A tyrosine on a loop of the target, a phosphoesterase from candidate phyla bacteria, lay against successive turns of one helix of the starting design, a 94-residue helical minibinder. The rest of the site spread over neighbouring loops and helices. All structures and binding effects described here were predicted, and none was measured.

Target sequence: MKIGLISDTHDNLEACQKACEAFFDEDVKIVLHAGDFVAPFIVPVFAKARLKLIAVYGNNDGEKIYLKERFEEAGFELHSGPYELKIGERSICMMHEPRCLESLIKAGTYDLILYGHTHKVDIYEEGTLVINPGEACGYLTGKPTCAVVELDDMSGRIVEL

Starting design: SRERERARRRARLDKIIELLKELLEKVAELIKKSSGELKERLIFLYKMVKNIIKYYEENEEEMIESDDNVKDAEIMLRYPKSTFDDLLEEYESQ

Predicted complex (target, then binder):
């Protein structure tokens, strides 16, 4: 089962649409968003693509109550980070700002740690798969990206948008 | 009537686009005066606002079918304006 990872979309809806196309091509149904949407415009984009968003707030997501209402209206989830969840038998921690990564990795509690905020792609494994999917918006780096993870073997890769 | 409601929504969206274009020009002018990290943050804001304007103009007919789309656009206007005001204040404090 594959899942999608995306972060720092900053209202770049074209990039979000391209991400949804890439996720469709991979048969992804669930997308984890590590924060910084800013406005809820991404909600109808992902709903129209028949993808479920599970997200955490980023540092630029100031309209928290409004954002949560719009996510929930679409059947999506929006949480304060760090947020822990299970998909299948995989344990996942997601956050926007990377906090205590070294300690979380050493604890060995999670199969996947997802973070955002830095706008930089980061992917490595130290008993736990750690991914920053980069910035979907591409405004800072010129390279809009997301990621796909295969939960069966915990392999991940970066997808250019 | 439906036609009158769509006309009112179009007028609201056109006004939002006009305000974003005015903001985009203010951001561009401040970029010319800026350097370092402040300039990089302004260029980020410029690209974001430019993409929002493009999206609204290309999708206007779809957006005016619902009050929710126009309300979201009105709320969205506050973020880039507030961000610019903060960056301008930072510039002036240097």
């Amino acid at each position: 089962m594959k899942i999608g990872l995306i972060s720092d979309t900053h209202d770049n809806l074209e990039a979000c649409q391209k991400a949804c196309e890439a996720f469709f091509d991979e048969d992804v149904k669930i997308v984890l968003h590590a924060g910084d949407f800013v406005a809820p415009f991404i909600v109808p984009v992902f709903a129209k693509a028949r993808l479920k968003l599970i997200a955490v707030y980023g540092n630029n997501d100031g309209e928290k109550i409004y954002l949560k209402e719009r996510f929930e209206e679409a059947g999506f989830e929006l949480h304060s980070g760090p947020y822990e969840l299970k998909i299948g038998e995989r344990s996942i921690c997601m956050m926007h700002e990377p906090r205590c990564l070294e300690s979380l990795i050493k604890a060995g509690t999670y199969d996947l740690i997802l973070y955002g905020h830095t706008h930089k792609v980061d992917i490595y494994e130290e008993g736990t798969l750690v991914i920053n999917p980069g910035e979907a918006c591409g405004y800072l780096t010129g390279k809009p990206t997301c990621a796909v993870v295969e939960l069966d073997d915990m392999s991940g890769r970066i997808v250019e948008l | 009537s439906r036609e009158r409601e769509r006309a009112r929504r179009r007028a609201r969206l056109d006004k939002i686009i006009e305000l974003l274009k005015e903001l985009l020009e203010k951001v561009a002018e401040l970029i010319k005066k800026s350097s370092g990290e402040l300039k990089e943050r302004l260029i980020f804001l410029y690209k974001m606002v430019k993409n929002i304007i493009k999206y609204y103009e290309e999708n206007e007919e779809e957006m005016i079918e619902s009050d929710d789309n126009v309300k979201d656009a009105e709320i969205m206007l506050r973020y880039p304006k507030s961000t610019f005001d903060d960056l301008l204040e930072e510039y002036e404090s240097q």

The tyrosine was target Y139, and the binder's second helix met it with F44, K47, M48 and N51. The third helix covered target V38, A39, F41, Y66 and R70. Every change below was made in the binder.

The prediction for the first candidate, D72R, suggested poorer binding to the target. On the third helix, D72 had rested against target F41, hydrogen-bonded to Y66 and formed a salt bridge with R70. With arginine there, the binder could not be placed reliably. A longer, positive side chain facing target R70 probably turned attraction into repulsion, and D72 was retained.

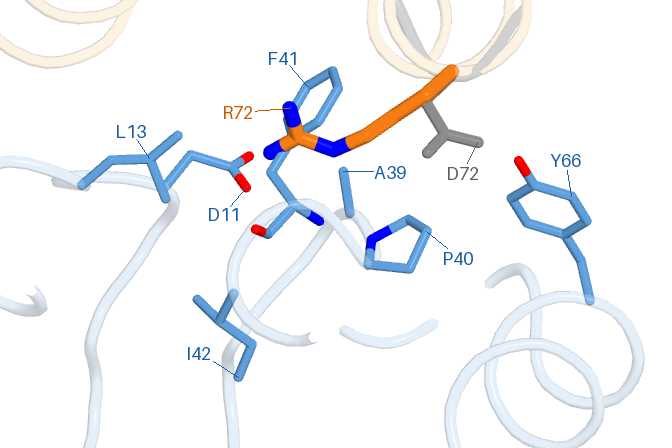
D72R is laid onto the earlier pose, with the old side chain gray, the new one orange and target residues, including P40, F41 and Y66, blue. Throughout, dashed lines are the polar contacts of just the one model drawn; some don't hold up in repeat predictions, and the text doesn't count them.

Carrying I52L, the binder was about level with the starting design in predicted binding. Isoleucine on the second helix had leaned on target D11, whereas leucine only grazed it. A hydrocarbon contact with a charged residue may have been worth little, and the change was not kept.

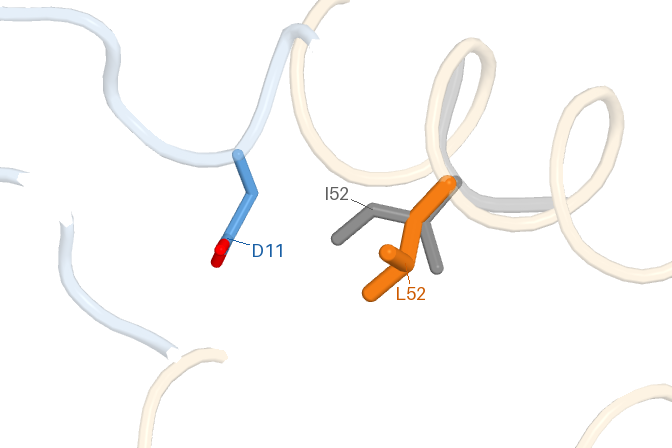
I52L is shown beside target D11.

Swapping in F44L/K47L was expected to leave a roughly equally good binder. F44 had nestled among target H10, H119, C137, Y139 and L140, and leucine reached all but C137. L47 still lay against target Y139 but lacked the lysine's hydrogen bond to its backbone. Elsewhere, binder M48 shifted from target Y139 to V38, binder N51 stopped packing against Y139, and binder E62 lost its salt bridge to target K48. Binder Y79 gained a hydrogen bond to the backbone of target N60 and a contact with G62. Gains may have offset losses, and the starting design stayed.

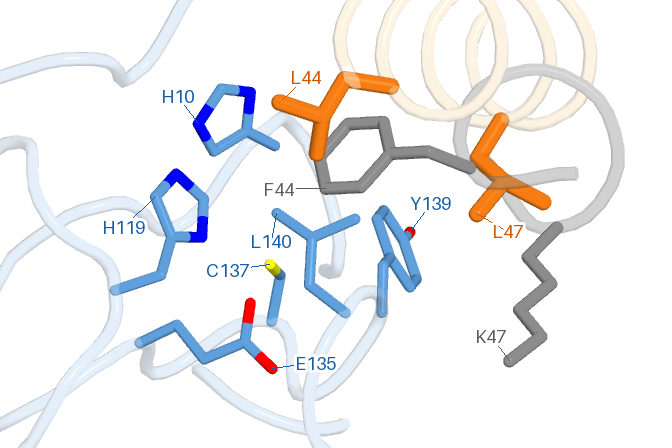
F44L/K47L is shown with target H10, H119, C137, Y139 and L140.

The candidate F44E/E58S was classed as reducing predicted affinity, and it gave no dependable bound structure. E58, also on the second helix, had made no lasting contact with the target. Putting a carboxylate into the ring-lined, partly nonpolar pocket around binder F44 was the likelier cause, though the changes were not separated. Both were dropped.

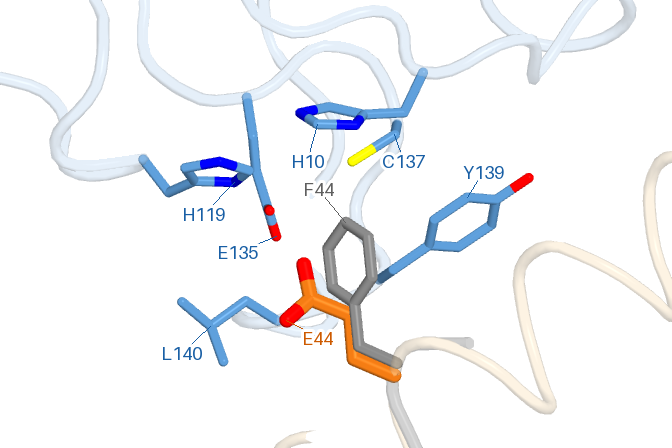
F44E is laid onto the earlier pose among target H10, H119, E135, Y139 and L140.

Modelling K54Y/Y79L pointed to poorer binding. K54 on the second helix had formed a salt bridge with target E14, and Y79 on the third had rested on target V38. The new side chains' contacts could not be read, because the binder's position was uncertain. Losing the charge, the aromatic ring or both could have been responsible, and neither change was kept.

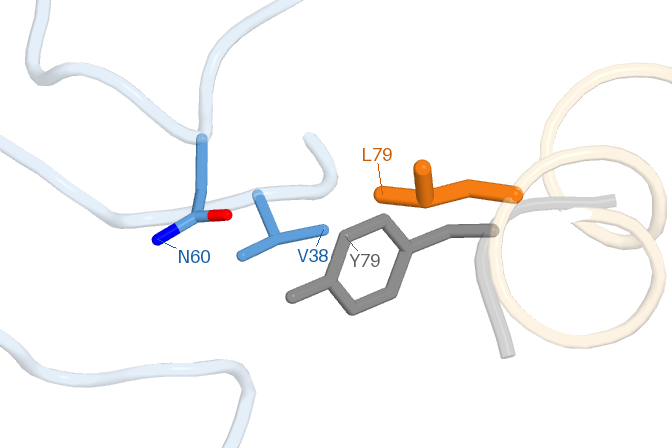
Y79L is shown near target V38 and N60.

With N51D/N69P, the binder improved on the starting design in predicted binding. Aspartate at 51 lay against target Y139 and hydrogen-bonded to it, as asparagine had. Position 69, early in the third helix, only brushed target F41 before and after. A charged acceptor might have strengthened the hydrogen bond, or proline might have stiffened the start of the helix, but the contacts did not settle the matter. This candidate became the best design so far.

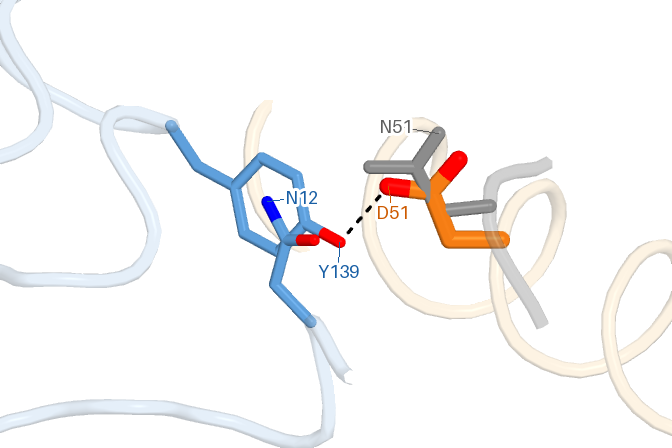
N51D is shown with target N12 and Y139.

Introducing K71R/S93A was predicted to make a weaker binder than the best design so far. Neither third-helix position touched the target consistently, with the old side chain or the new, so the contacts offered no explanation. The pair was discarded.

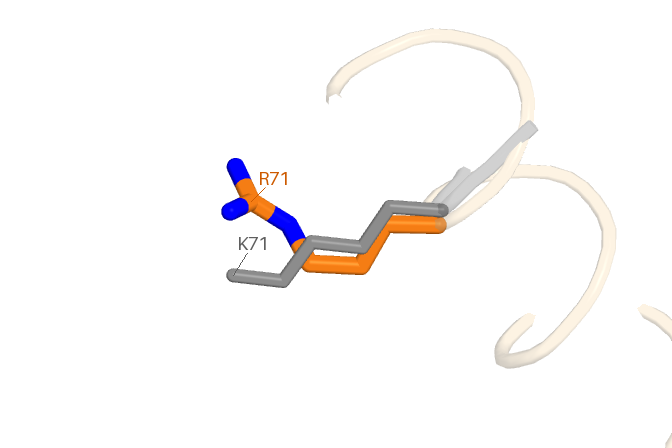
K71R is shown with no target residue near enough to draw.

D72V/I75V fell into the strongly affinity-reducing class in the prediction, and no trustworthy complex emerged. Binder I75 had lain against target E63 and Y66, one turn from D72. Valine at 72 could supply neither the hydrogen bond to target Y66 nor the salt bridge to R70. That loss would fit the D72R result, although this candidate alone could not divide the blame. It was set aside.

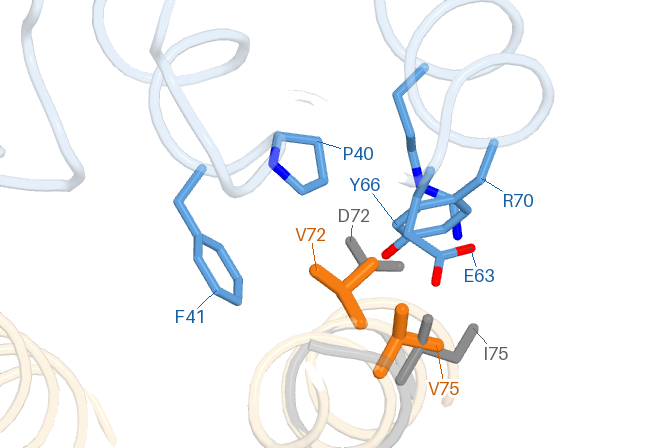
D72V/I75V is laid onto the earlier pose beside target F41, E63, Y66 and R70.

Evaluating K15Q/P80I suggested far better predicted binding. Neither position 15 on the first helix nor position 80 on the third held a contact with the target, before or after, yet the interface shifted. Binder P69 settled onto target F41, binder D72 gained a hydrogen bond to the F41 backbone, and binder I75 reached target A39. Meanwhile binder I52, K54 and Y56 let go of target D11, E14 and F41, respectively. Proline within a helix interrupts backbone hydrogen bonding, so its removal may have seated the third helix better, but K15Q could not be excluded. Both changes were carried forward.

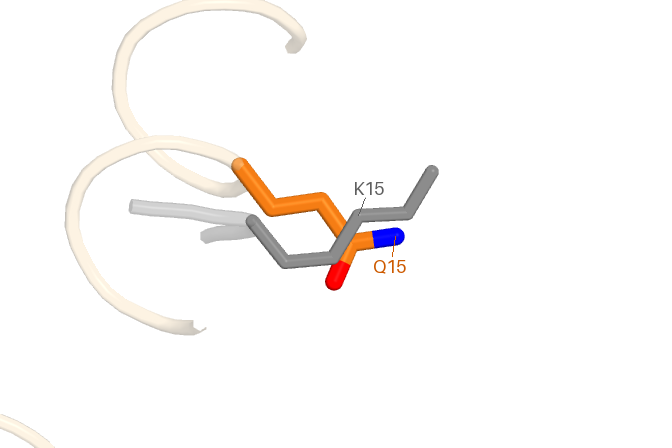
K15Q is shown with no target residue within drawing range.

Carrying F44L alone, the binder was severely impaired in computed binding relative to the best design so far. Leucine kept target Y139 and L140 but lost H10, H119 and C137. Across the site, target F41 gained binder Y56 but lost Y55, P69 and the backbone hydrogen bond with D72. The same leucine had been tolerated alongside K47L in the starting design, where it still reached the histidines, so its cost appeared to depend on the surrounding sequence and pose. F44 stayed.

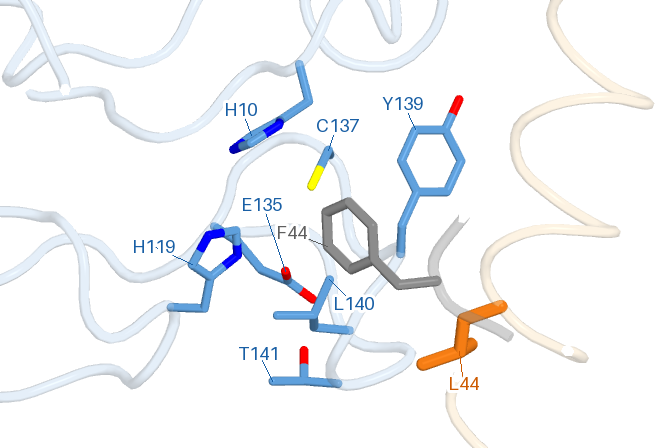
F44L is shown among target H10, H119, C137, Y139 and L140.

Substituting K47V was expected to leave a much weaker binder. Valine still touched target Y139 but could not hydrogen-bond to its backbone, and the contacts around target F41 changed just as they had with F44L. Since F44L/K47L had given up the same bond at no net cost, the wider rearrangement or valine's poor fit to a helix may have contributed. The lysine was retained.

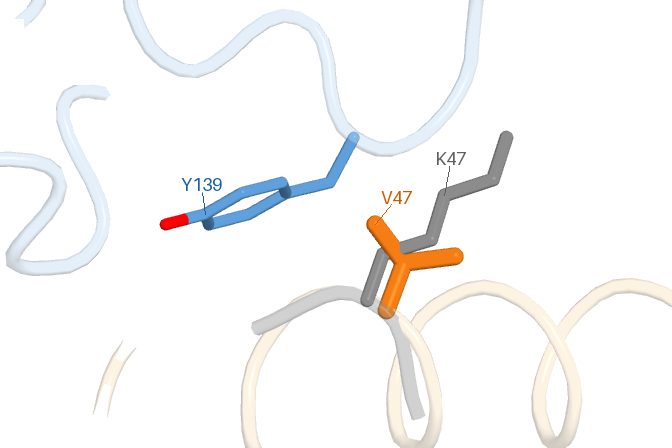
K47V is shown against target Y139.

On its own, I75V was classed as enhancing predicted affinity. Valine met target A39, E63 and Y66, exactly as isoleucine had, so the contacts did not account for the gain; a slightly smaller side chain may simply have fitted more easily. The result also pointed to D72V as the harmful part of D72V/I75V, although the background had since changed. V75 joined the best design so far.

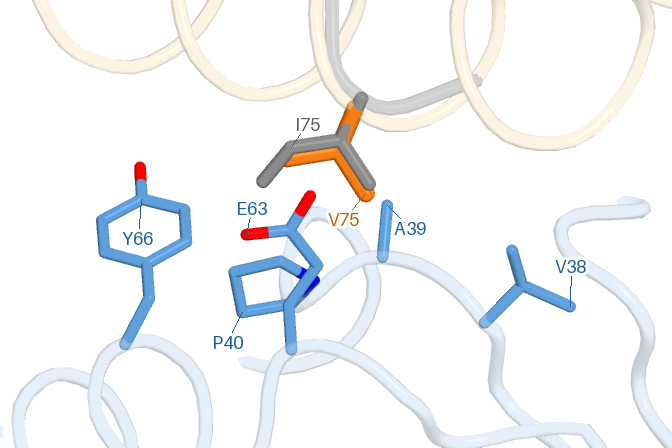
I75V is shown with target V38, A39, P40, E63 and Y66.

The calculation for D51S/I52L suggested essentially unchanged binding. Serine preserved both the hydrogen bond and the packing with target Y139, and position 52 only skimmed target D11 with either side chain. A negative charge at binder position 51 therefore seemed unnecessary. Neither change was adopted.

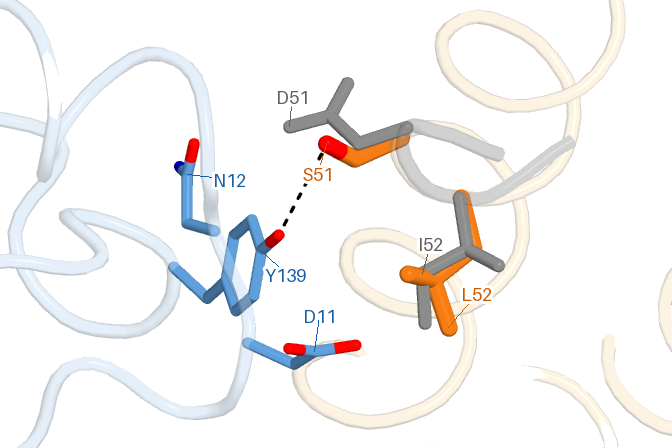
D51S/I52L is shown near target D11, N12 and Y139.

With F44S/D68E, the binder fell far behind the best design so far in predicted binding. Serine at 44 touched only target L140, leaving most of the pocket empty. On the third helix, glutamate at 68 stayed against target R70 and no longer sat close to the like-charged E73, but it lost the aspartate's salt bridge to R70. The hydrogen bonds from binder K47 and D72 to the target backbone also disappeared, as did binder P69's contact with target F41. Either change could have contributed, and both were dropped.

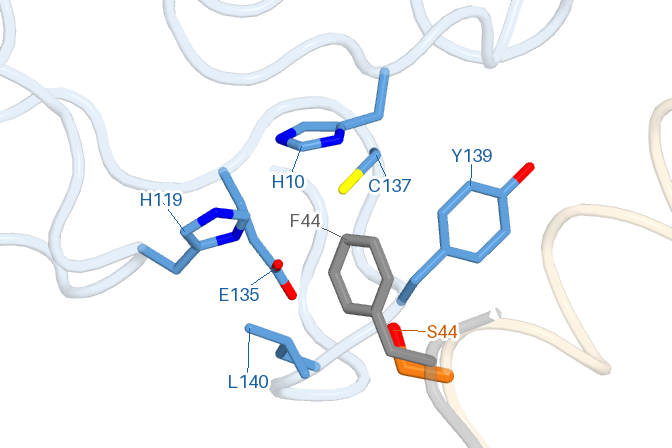
F44S is shown among target H10, H119, C137, Y139 and L140.

Swapping in F44M/V75F was predicted to leave a far weaker binder. Methionine reached target H10 and L140 but missed H119, C137 and Y139. Phenylalanine at 75 kept valine's partners and added target P40. Binder Y56 returned to target F41, while binder P69 left it, binder D72 lost its hydrogen bond to that residue's backbone, and binder D68 lost its salt bridge to target R70. A poorly filled pocket, a third helix displaced by the larger ring, or both could explain the result. The pair was not kept.

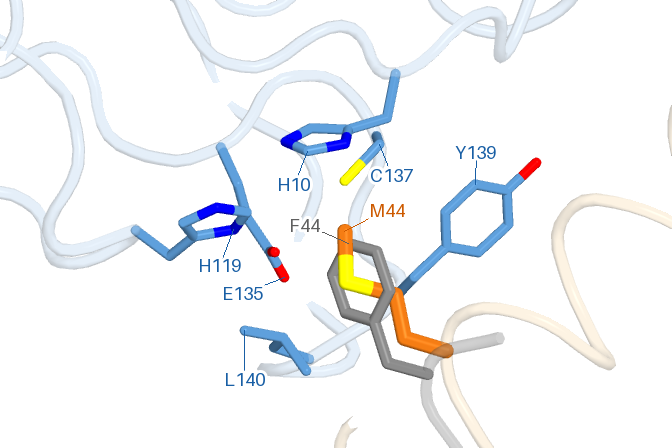
F44M is shown with target H10, H119, C137, Y139 and L140.

The best design overall carried K15Q/N51D/N69P/I75V/P80I. It was predicted to bind far better than the start, and its interface was modelled with confidence.

Final design: SRERERARRRARLDQIIELLKELLEKVAELIKKSSGELKERLIFLYKMVKDIIKYYEENEEEMIESDDPVKDAEVMLRYIKSTFDDLLEEYESQ

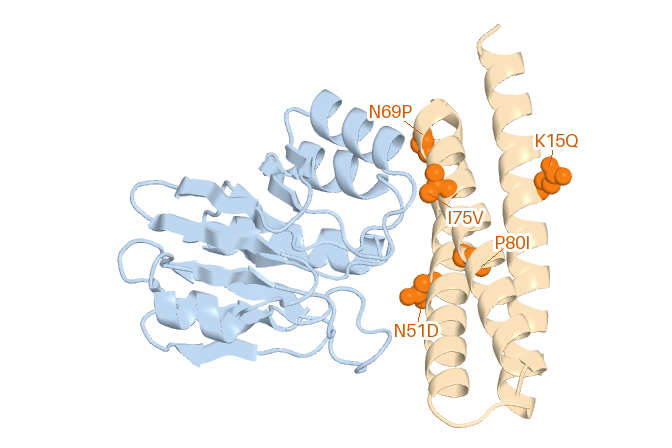
The final complex is shown with the target pale blue, the binder pale orange and the side chains that differ from the start as orange spheres.

Taken together, the predictions favored a binder that held both the pocket beside target Y139 and the surface around target F41. In the pocket they favored phenylalanine at binder position 44, spanning target H10, H119, C137, Y139 and L140. Next to it they favored lysine at 47, bonded to the Y139 backbone, and accepted a small hydrogen-bonding residue at 51. Candidates with glutamate, serine or methionine at 44 or valine at 47 lost ground, and leucines at 44 and 47 were tolerated only as a pair in the starting design. Position 52 accepted isoleucine or leucine.

On the third helix, the predictions favored aspartate at 72 to engage target F41, Y66 and R70, and a compact valine at 75 against target A39, E63 and Y66. Binder D68 and R78 added salt bridges to target R70 and E63, while binder M76 and Y79 covered target V38. The favored helix had proline near its start at 69 and none at 80, though each of those changes came with a partner. The results argued against removing the acid at 72 and, less firmly, against a bulky ring at 75. They also warned against changes, even distant ones, that pulled binder P69 off target F41 and broke the hydrogen bond between binder D72 and the F41 backbone.